# Designing a minibinder for a DUF3572 domain-containing protein

Our target is a DUF3572 domain-containing protein from Alphaproteobacteria.

Target sequence: MREQGRARDNGPCMVRPDPAPDPETLALMALAYIAGDSDLLERFLALSGLDLEGLKARAQDPNLLGAILDFLLAHEPDLMAFASHSQVLPESIAAARRKLPGAAIID

Starting binder: QSKESMVEKIRRLAERSIERAKRAGEAGKRQIINEAYALVIVARLFLYGDPSEEERAELEAIIEFLESWLRENA

Predicted starting complex, target first:
């Protein structure tokens, strides 16, 4: 991966006023948030088509991280609650999703 | 790339939660206790994901760190 960040142009405009966590860290925060609420966890599993064993099997799968953010992005009250809890802008969550694997071209 | 691993990110989140608890009031501390339990769940999910030996050791250390704190604070 090739080190484009050090000697490279990461883009002319960094997001300055909100130093949001990197996309993977934000997705892990979302996973923890969902895992800490049994109703959220049950809804996530039901909507994603996973059971708990399926979640365990995919724990280190980067596509799971994207699916977690997709779940929140699809349910505005949950998205806003997570954003408030984590002190990040909802827009930052959407941006993070686009940077994770499996960002839908067509889901 | 020399990017922070997912397990290292979990460790940072665990450390951040415990650090925040030092400044929390009663309700804030309760929320952080719940976060710590949730992070234990996340770390265990990663253990089920068949991590490398180094990742497994780090995940186990994260869990012990969180559970030790929970024993004293929850």
């Amino acid at each position: 991966m090739r080190e484009q960040g050090r000697a490279r142009d990461n883009g002319p405009c960094m997001v300055r006023p909100d130093p949001a966590p990197d996309p993977e860290t934000l997705a892990l925060m979302a996973l923890a948030y969902i895992a800490g609420d049994s109703d959220l966890l049950e809804r996530f599993l039901a909507l994603s088509g996973l059971d708990l064993e399926g979640l365990k099997a995919r724990a280190q799968d980067p596509n799971l991280l994207g699916a977690i953010l997709d779940f929140l992005l699809a349910h505005e009250p949950d998205l806003m609650a997570f954003a408030s809890h984590s002190q990040v802008l909802p827009e930052s969550i959407a941006a993070a999703r686009r940077k994770l694997p499996g960002a839908a071209i067509i889901d | 790339q020399s990017k922070e691993s997912m397990v290292e990110k979990i460790r940072r989140l665990a450390e951040r939660s415990i650090e925040r608890a030092k400044r929390a009031g009663e309700a804030g501390k309760r929320q952080i206790i719940n976060e710590a339990y949730a992070l234990v769940i996340v770390a265990r999910l990663f253990l089920y994901g068949d991590p490398s030996e180094e990742e497994r050791a780090e995940l186990e250390a994260i869990i012990e760190f969180l559970e030790s704190w929970l024993r004293e604070n929850a």

Every structure and binding effect we discuss is a computed prediction, and none has been measured.

## The binder's N-terminal region

We begin with E4R/R12K, which is predicted to bind far worse than our template, the starting binder. The binder's loop residue E4 sits near the target's like-charged D22, while R12, on helix 1, forms a salt bridge with D22 and a hydrogen bond to the target's T25. Neither replacement keeps a steady contact, and the pose shifts. Losing arginine's polar links may be the cost, but we can't separate the swaps.

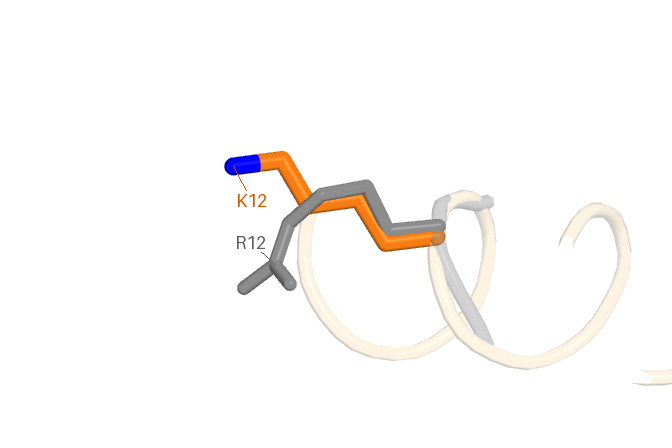
R12K, with the old binder overlaid on the new pose and no target residue close enough to draw; close-ups show old side chains in gray, new ones in orange and target residues in blue. The close-ups each come from a single predicted structure, whose polar contacts are dashed; the discussion ignores those that don't recur across predictions.

Q1M leaves predicted binding about the same. Neither glutamine nor methionine at the binder's tip holds on to the target, so we keep the template.

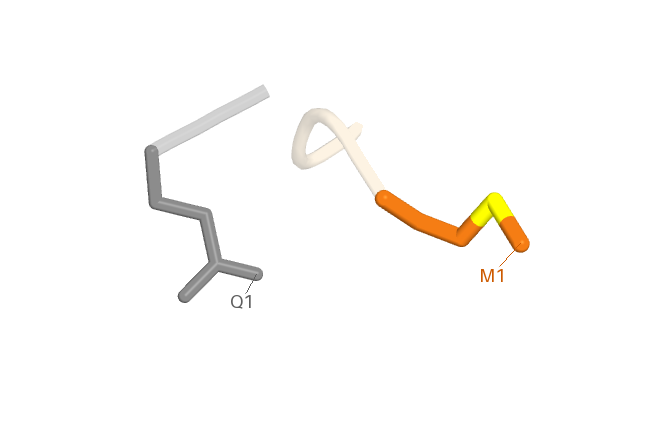
Q1M, with the old binder overlaid on the new pose and no target residue within drawing range.

## Along the two helices

Adding I10V/L45V should make binding far weaker. In the template, I10 on helix 1 rests against the target's L28, and L45 on helix 2 against its L55 and K56. With both shortened, the binder finds no reliable placement. Perhaps valine can't reach far enough at one or both sites.

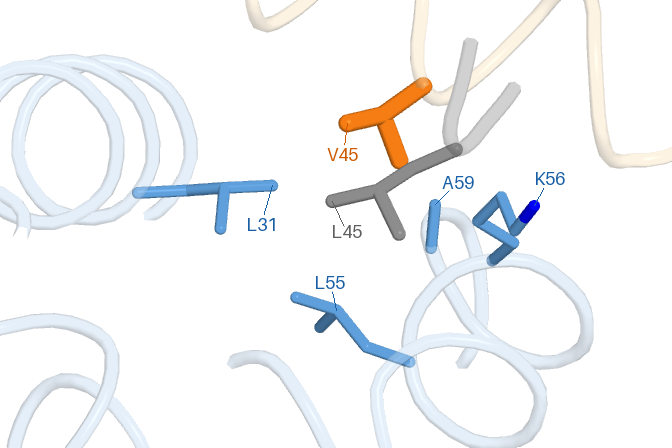
L45V, with the target's L31, L55, K56 and A59.

The Q1S/M6K form is predicted to grip far more tightly, and it becomes our template. Position 1 still has no steady partner. On helix 1, M6 lies against the target's E24, L28 and L65, and K6 keeps the first two contacts. Further along, the binder's L45 gains the target's A59, and its G49 gains a backbone hydrogen bond to the target's Q60. A positive charge beside acidic E24 plausibly helps, though no K6 salt bridge appears and the gain belongs to the pair.

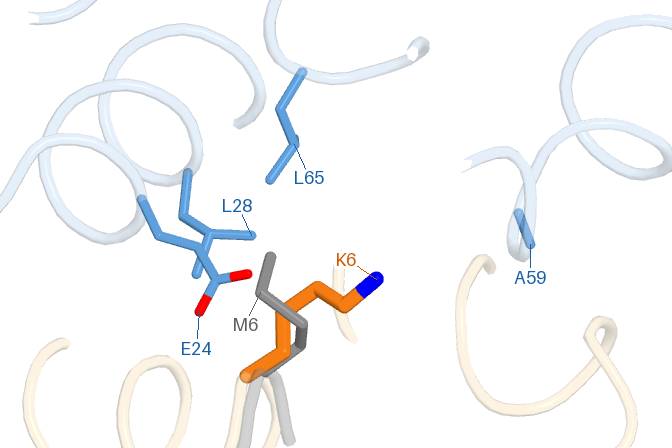
M6K, with the target's E24, L28, A59 and L65.

As for A38S, the prediction is tighter binding, so we carry it forward. On helix 2, alanine simply nestles against the target's A32. Serine keeps that contact and adds a hydrogen bond to the A32 backbone. This is a lone swap, and the likely lesson is that a small hydroxyl group can satisfy a backbone partner without crowding a close fit.

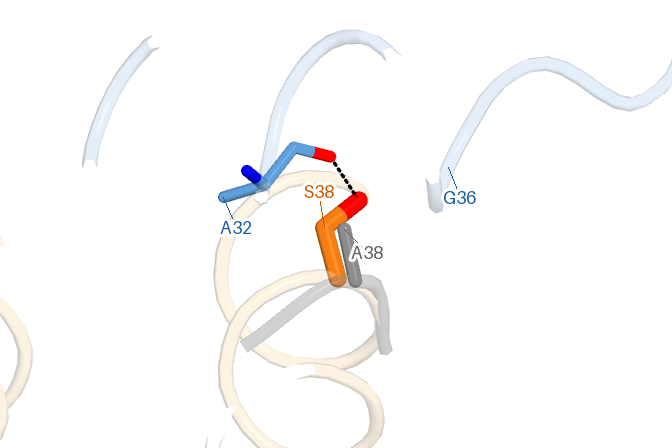
A38S, with the target's A32 and G36.

The S5T/K29L variant's predicted binding parallels the template's. In the binder's opening loop, serine and threonine alike only graze the target's E24, and position 29 on helix 2 has no steady contact either way. We keep neither swap.

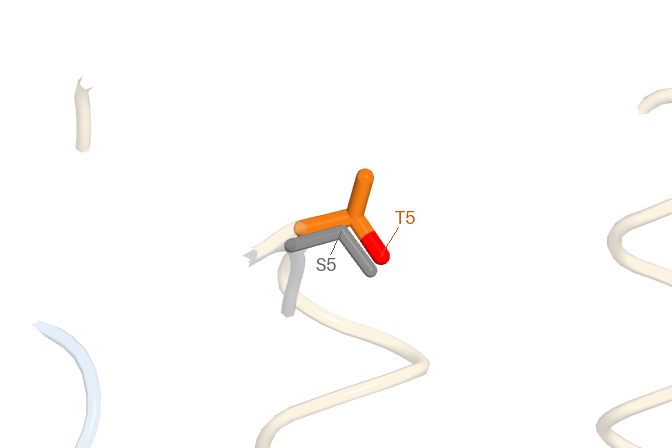
S5T, with no target residue near enough to draw.

## Helix 2 and the surface around the target's K56

Y48R makes the binder a far weaker partner in the prediction. The template's Y48, late in helix 2, lies against the target's K56, whereas arginine hardly reaches it. The pose shifts, and the binder's L45 and F46 lose the target's A59 and L31, respectively. Repulsion between two positive side chains is a reasonable explanation.

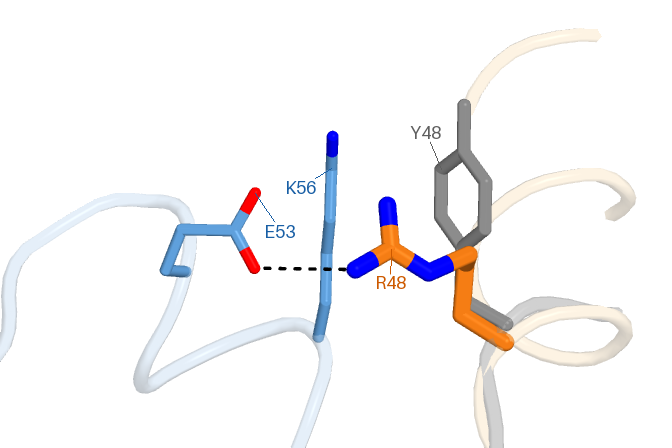
Y48R, with the target's E53 and K56.

Introducing Y48D/D50N should make little difference to binding. D48 keeps tyrosine's contact with the target's K56 and adds a salt bridge, while loop position 50 goes from no steady contact to brushing the target's Q60. But the binder's L45 loses A59, and G49 loses its hydrogen bond to Q60. Gains and losses may cancel, and the template stays.

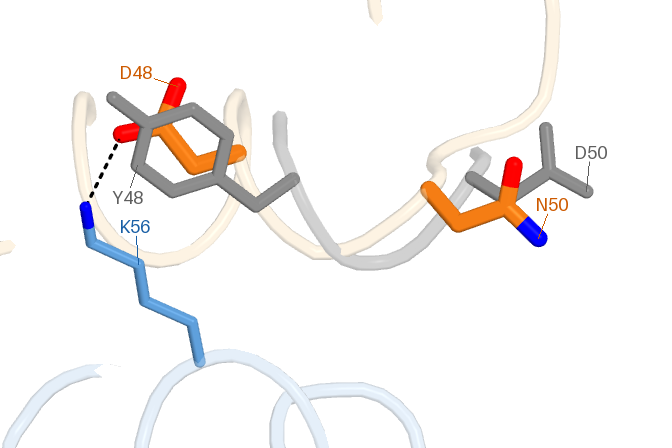
Y48D/D50N, with the target's K56.

The V42A/F46Y form is expected to grip about as tightly as the template, though in a different pose. On helix 2, V42 covers the target's L31 and A32, and F46 its L28, L31 and A59. Afterward, A42 has no steady partner and Y46 only skims the target's K56. These losses don't explain the even outcome, and we can't assume the swaps are harmless in the original pose. We leave them behind.

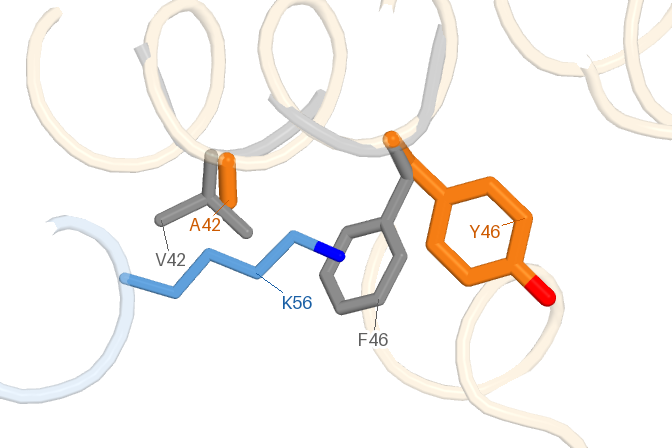
V42A/F46Y, with the old binder overlaid on the new pose and the target's K56 drawn.

With F46M/G49A, the model gives looser binding. Where phenylalanine sits against the target's L28, L31 and A59, methionine makes only glancing contact. At the end of helix 2, A49 leans on the target's A59 and Q60 but lacks glycine's backbone hydrogen bond. Either a poorer fit at 46 or the added methyl group at 49 could be responsible.

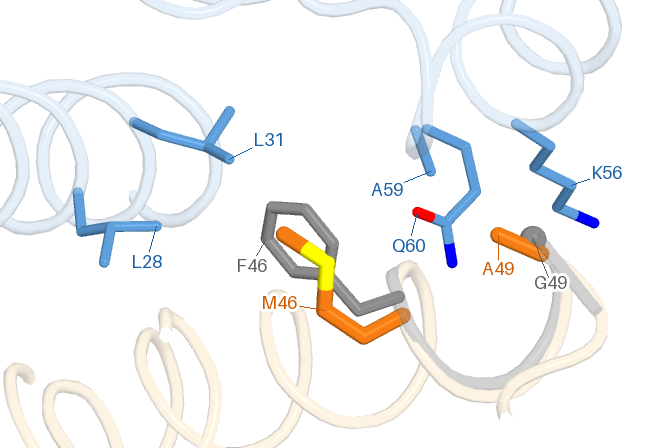
F46M/G49A, with the target's L28, L31, K56, A59 and Q60.

The L45I variant's predicted binding roughly matches the template's. Leucine reaches the target's L31, L55, K56 and A59, while isoleucine keeps just the two leucines. That suggests a hydrophobic side chain of this size can do the essential job with either branching pattern. We stay with leucine.

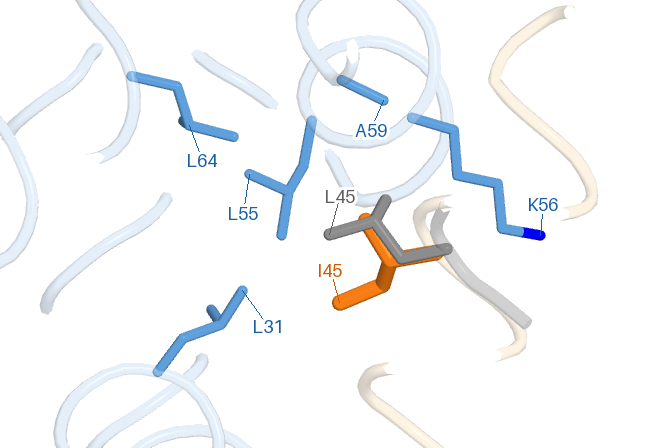
L45I, with the target's L31, L55, K56, A59 and L64.

Y37R/Y48D brings no clear change in computed binding. Position 37 on helix 2 has no steady target contact as tyrosine or arginine. D48 again adds a salt bridge to the target's K56, and again the binder's links from L45 to A59 and from G49 to Q60 disappear. The template is unchanged.

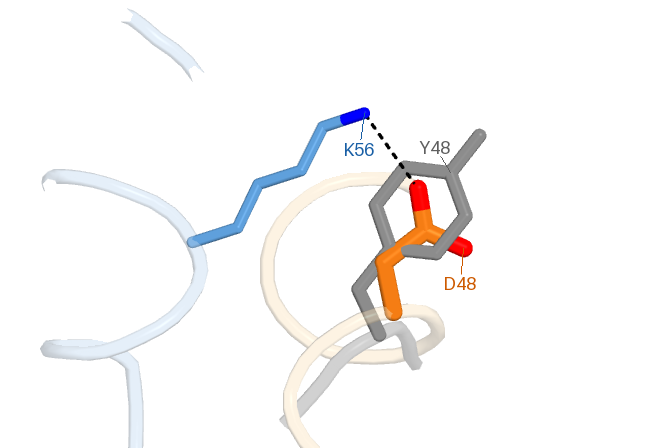
Y48D, with the target's K56.

## The N-terminal region and position 48

Adding K3N should leave binding much as it is. Neither residue at this binder loop position engages the target steadily, and we pass over the swap.

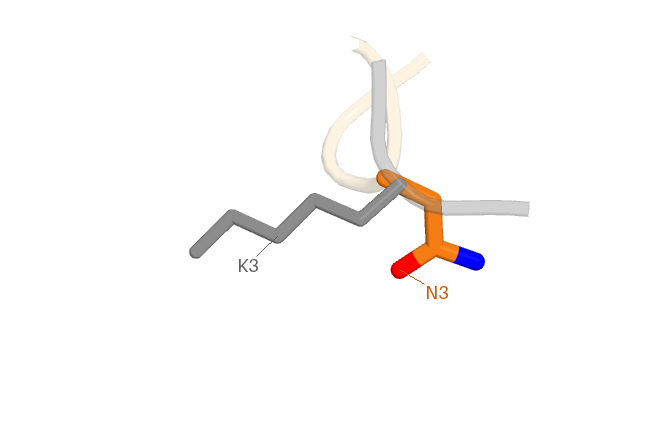
K3N, with no target residue close enough to show.

The R12F/Y48L form is predicted to grip less tightly. In this template R12 only brushes the target's D22 and T25, and phenylalanine makes no steady contact. L48 rests against the target's K56, as tyrosine does. Removing a positive charge near D22 may hurt even without close contact, but leucine could also be a poorer substitute for the ring.

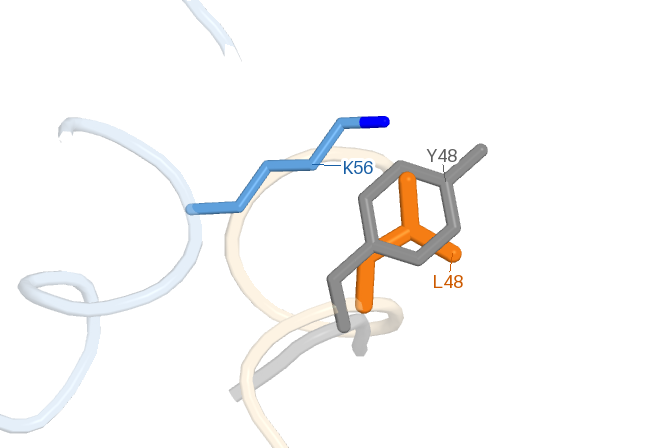
Y48L, with the target's K56.

For Y48D alone, predicted binding is level with the template's. Aspartate keeps the contact with the target's K56 and forms the salt bridge, while the binder's L45 loses the target's A59. So a new salt bridge need not be a net gain, perhaps because charged groups must give up water to pair. We keep tyrosine.

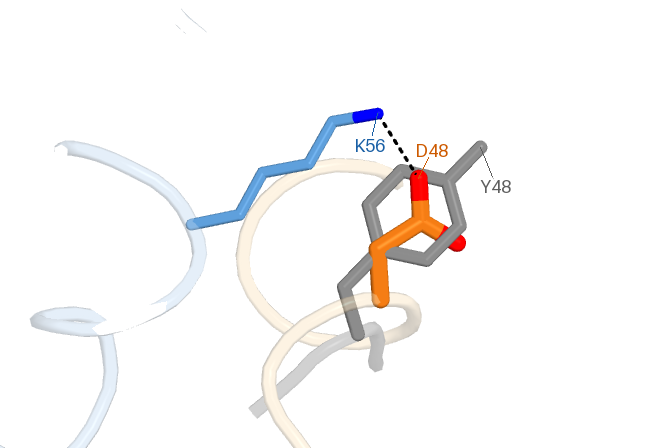
Y48D, with the target's K56.

The L13E/Y48E variant falls far below the template in predicted binding. On helix 1, E13 touches the target's T25 and M29 just as leucine does, and E48 touches the target's K56 without a salt bridge. The binder's R12 regains its bridge to D22, but I10 loses L28, F46 loses L31, and G49 loses its hydrogen bond. Placing a charge against nonpolar M29 is a plausible cost, though E48 may contribute.

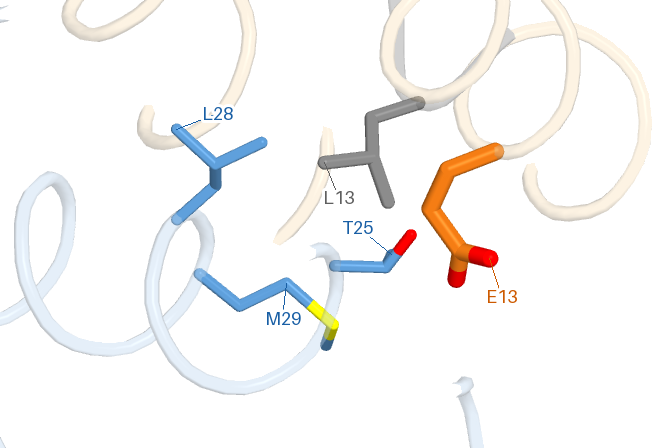
L13E, with the target's T25, L28 and M29.

## The interface as a whole

Our best design carries Q1S/M6K/A38S. It is predicted to bind far better than the starting binder, with a confidently modelled interface.

Final binder: SSKESKVEKIRRLAERSIERAKRAGEAGKRQIINEAYSLVIVARLFLYGDPSEEERAELEAIIEFLESWLRENA

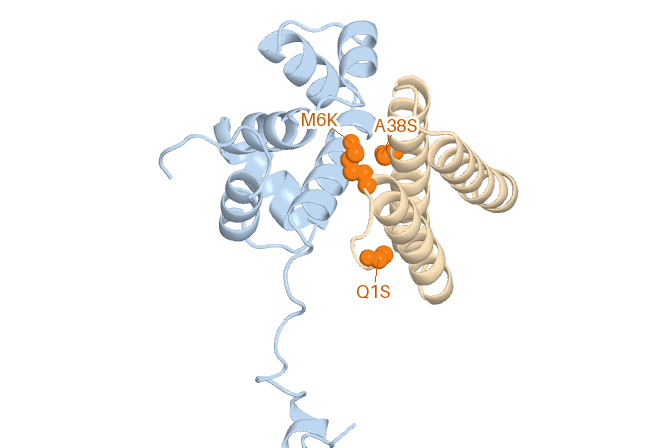
The final complex, with the target in pale blue, the binder in pale orange and side chains that differ from the start as orange spheres.

So what does this target want? The predictions favor a hydrophobic center, with the binder's I10, L13, I41, V42, L45 and F46 covering the target's L28, M29, L31, A32, A35, L55 and A59. Position 45 accepts leucine or isoleucine. Within that center, they favor a small hydrogen-bonding serine at 38, facing the target's A32 backbone.

At one edge, they favor positive binder residues near the target's D22 and E24: K9, which bridges to both, and probably K6 and R12, whose swaps only come in pairs. At the other edge, the target's K56 accepts tyrosine or aspartate at binder position 48, while G49 offers a backbone hydrogen bond to the target's Q60.

The clearest thing to avoid is arginine at 48. Paired swaps also argue against shortening both 10 and 45, putting glutamate at both 13 and 48, or combining methionine at 46 with alanine at 49. Swaps at peripheral binder positions such as 3, 5, 29 and 37 bring little predicted benefit.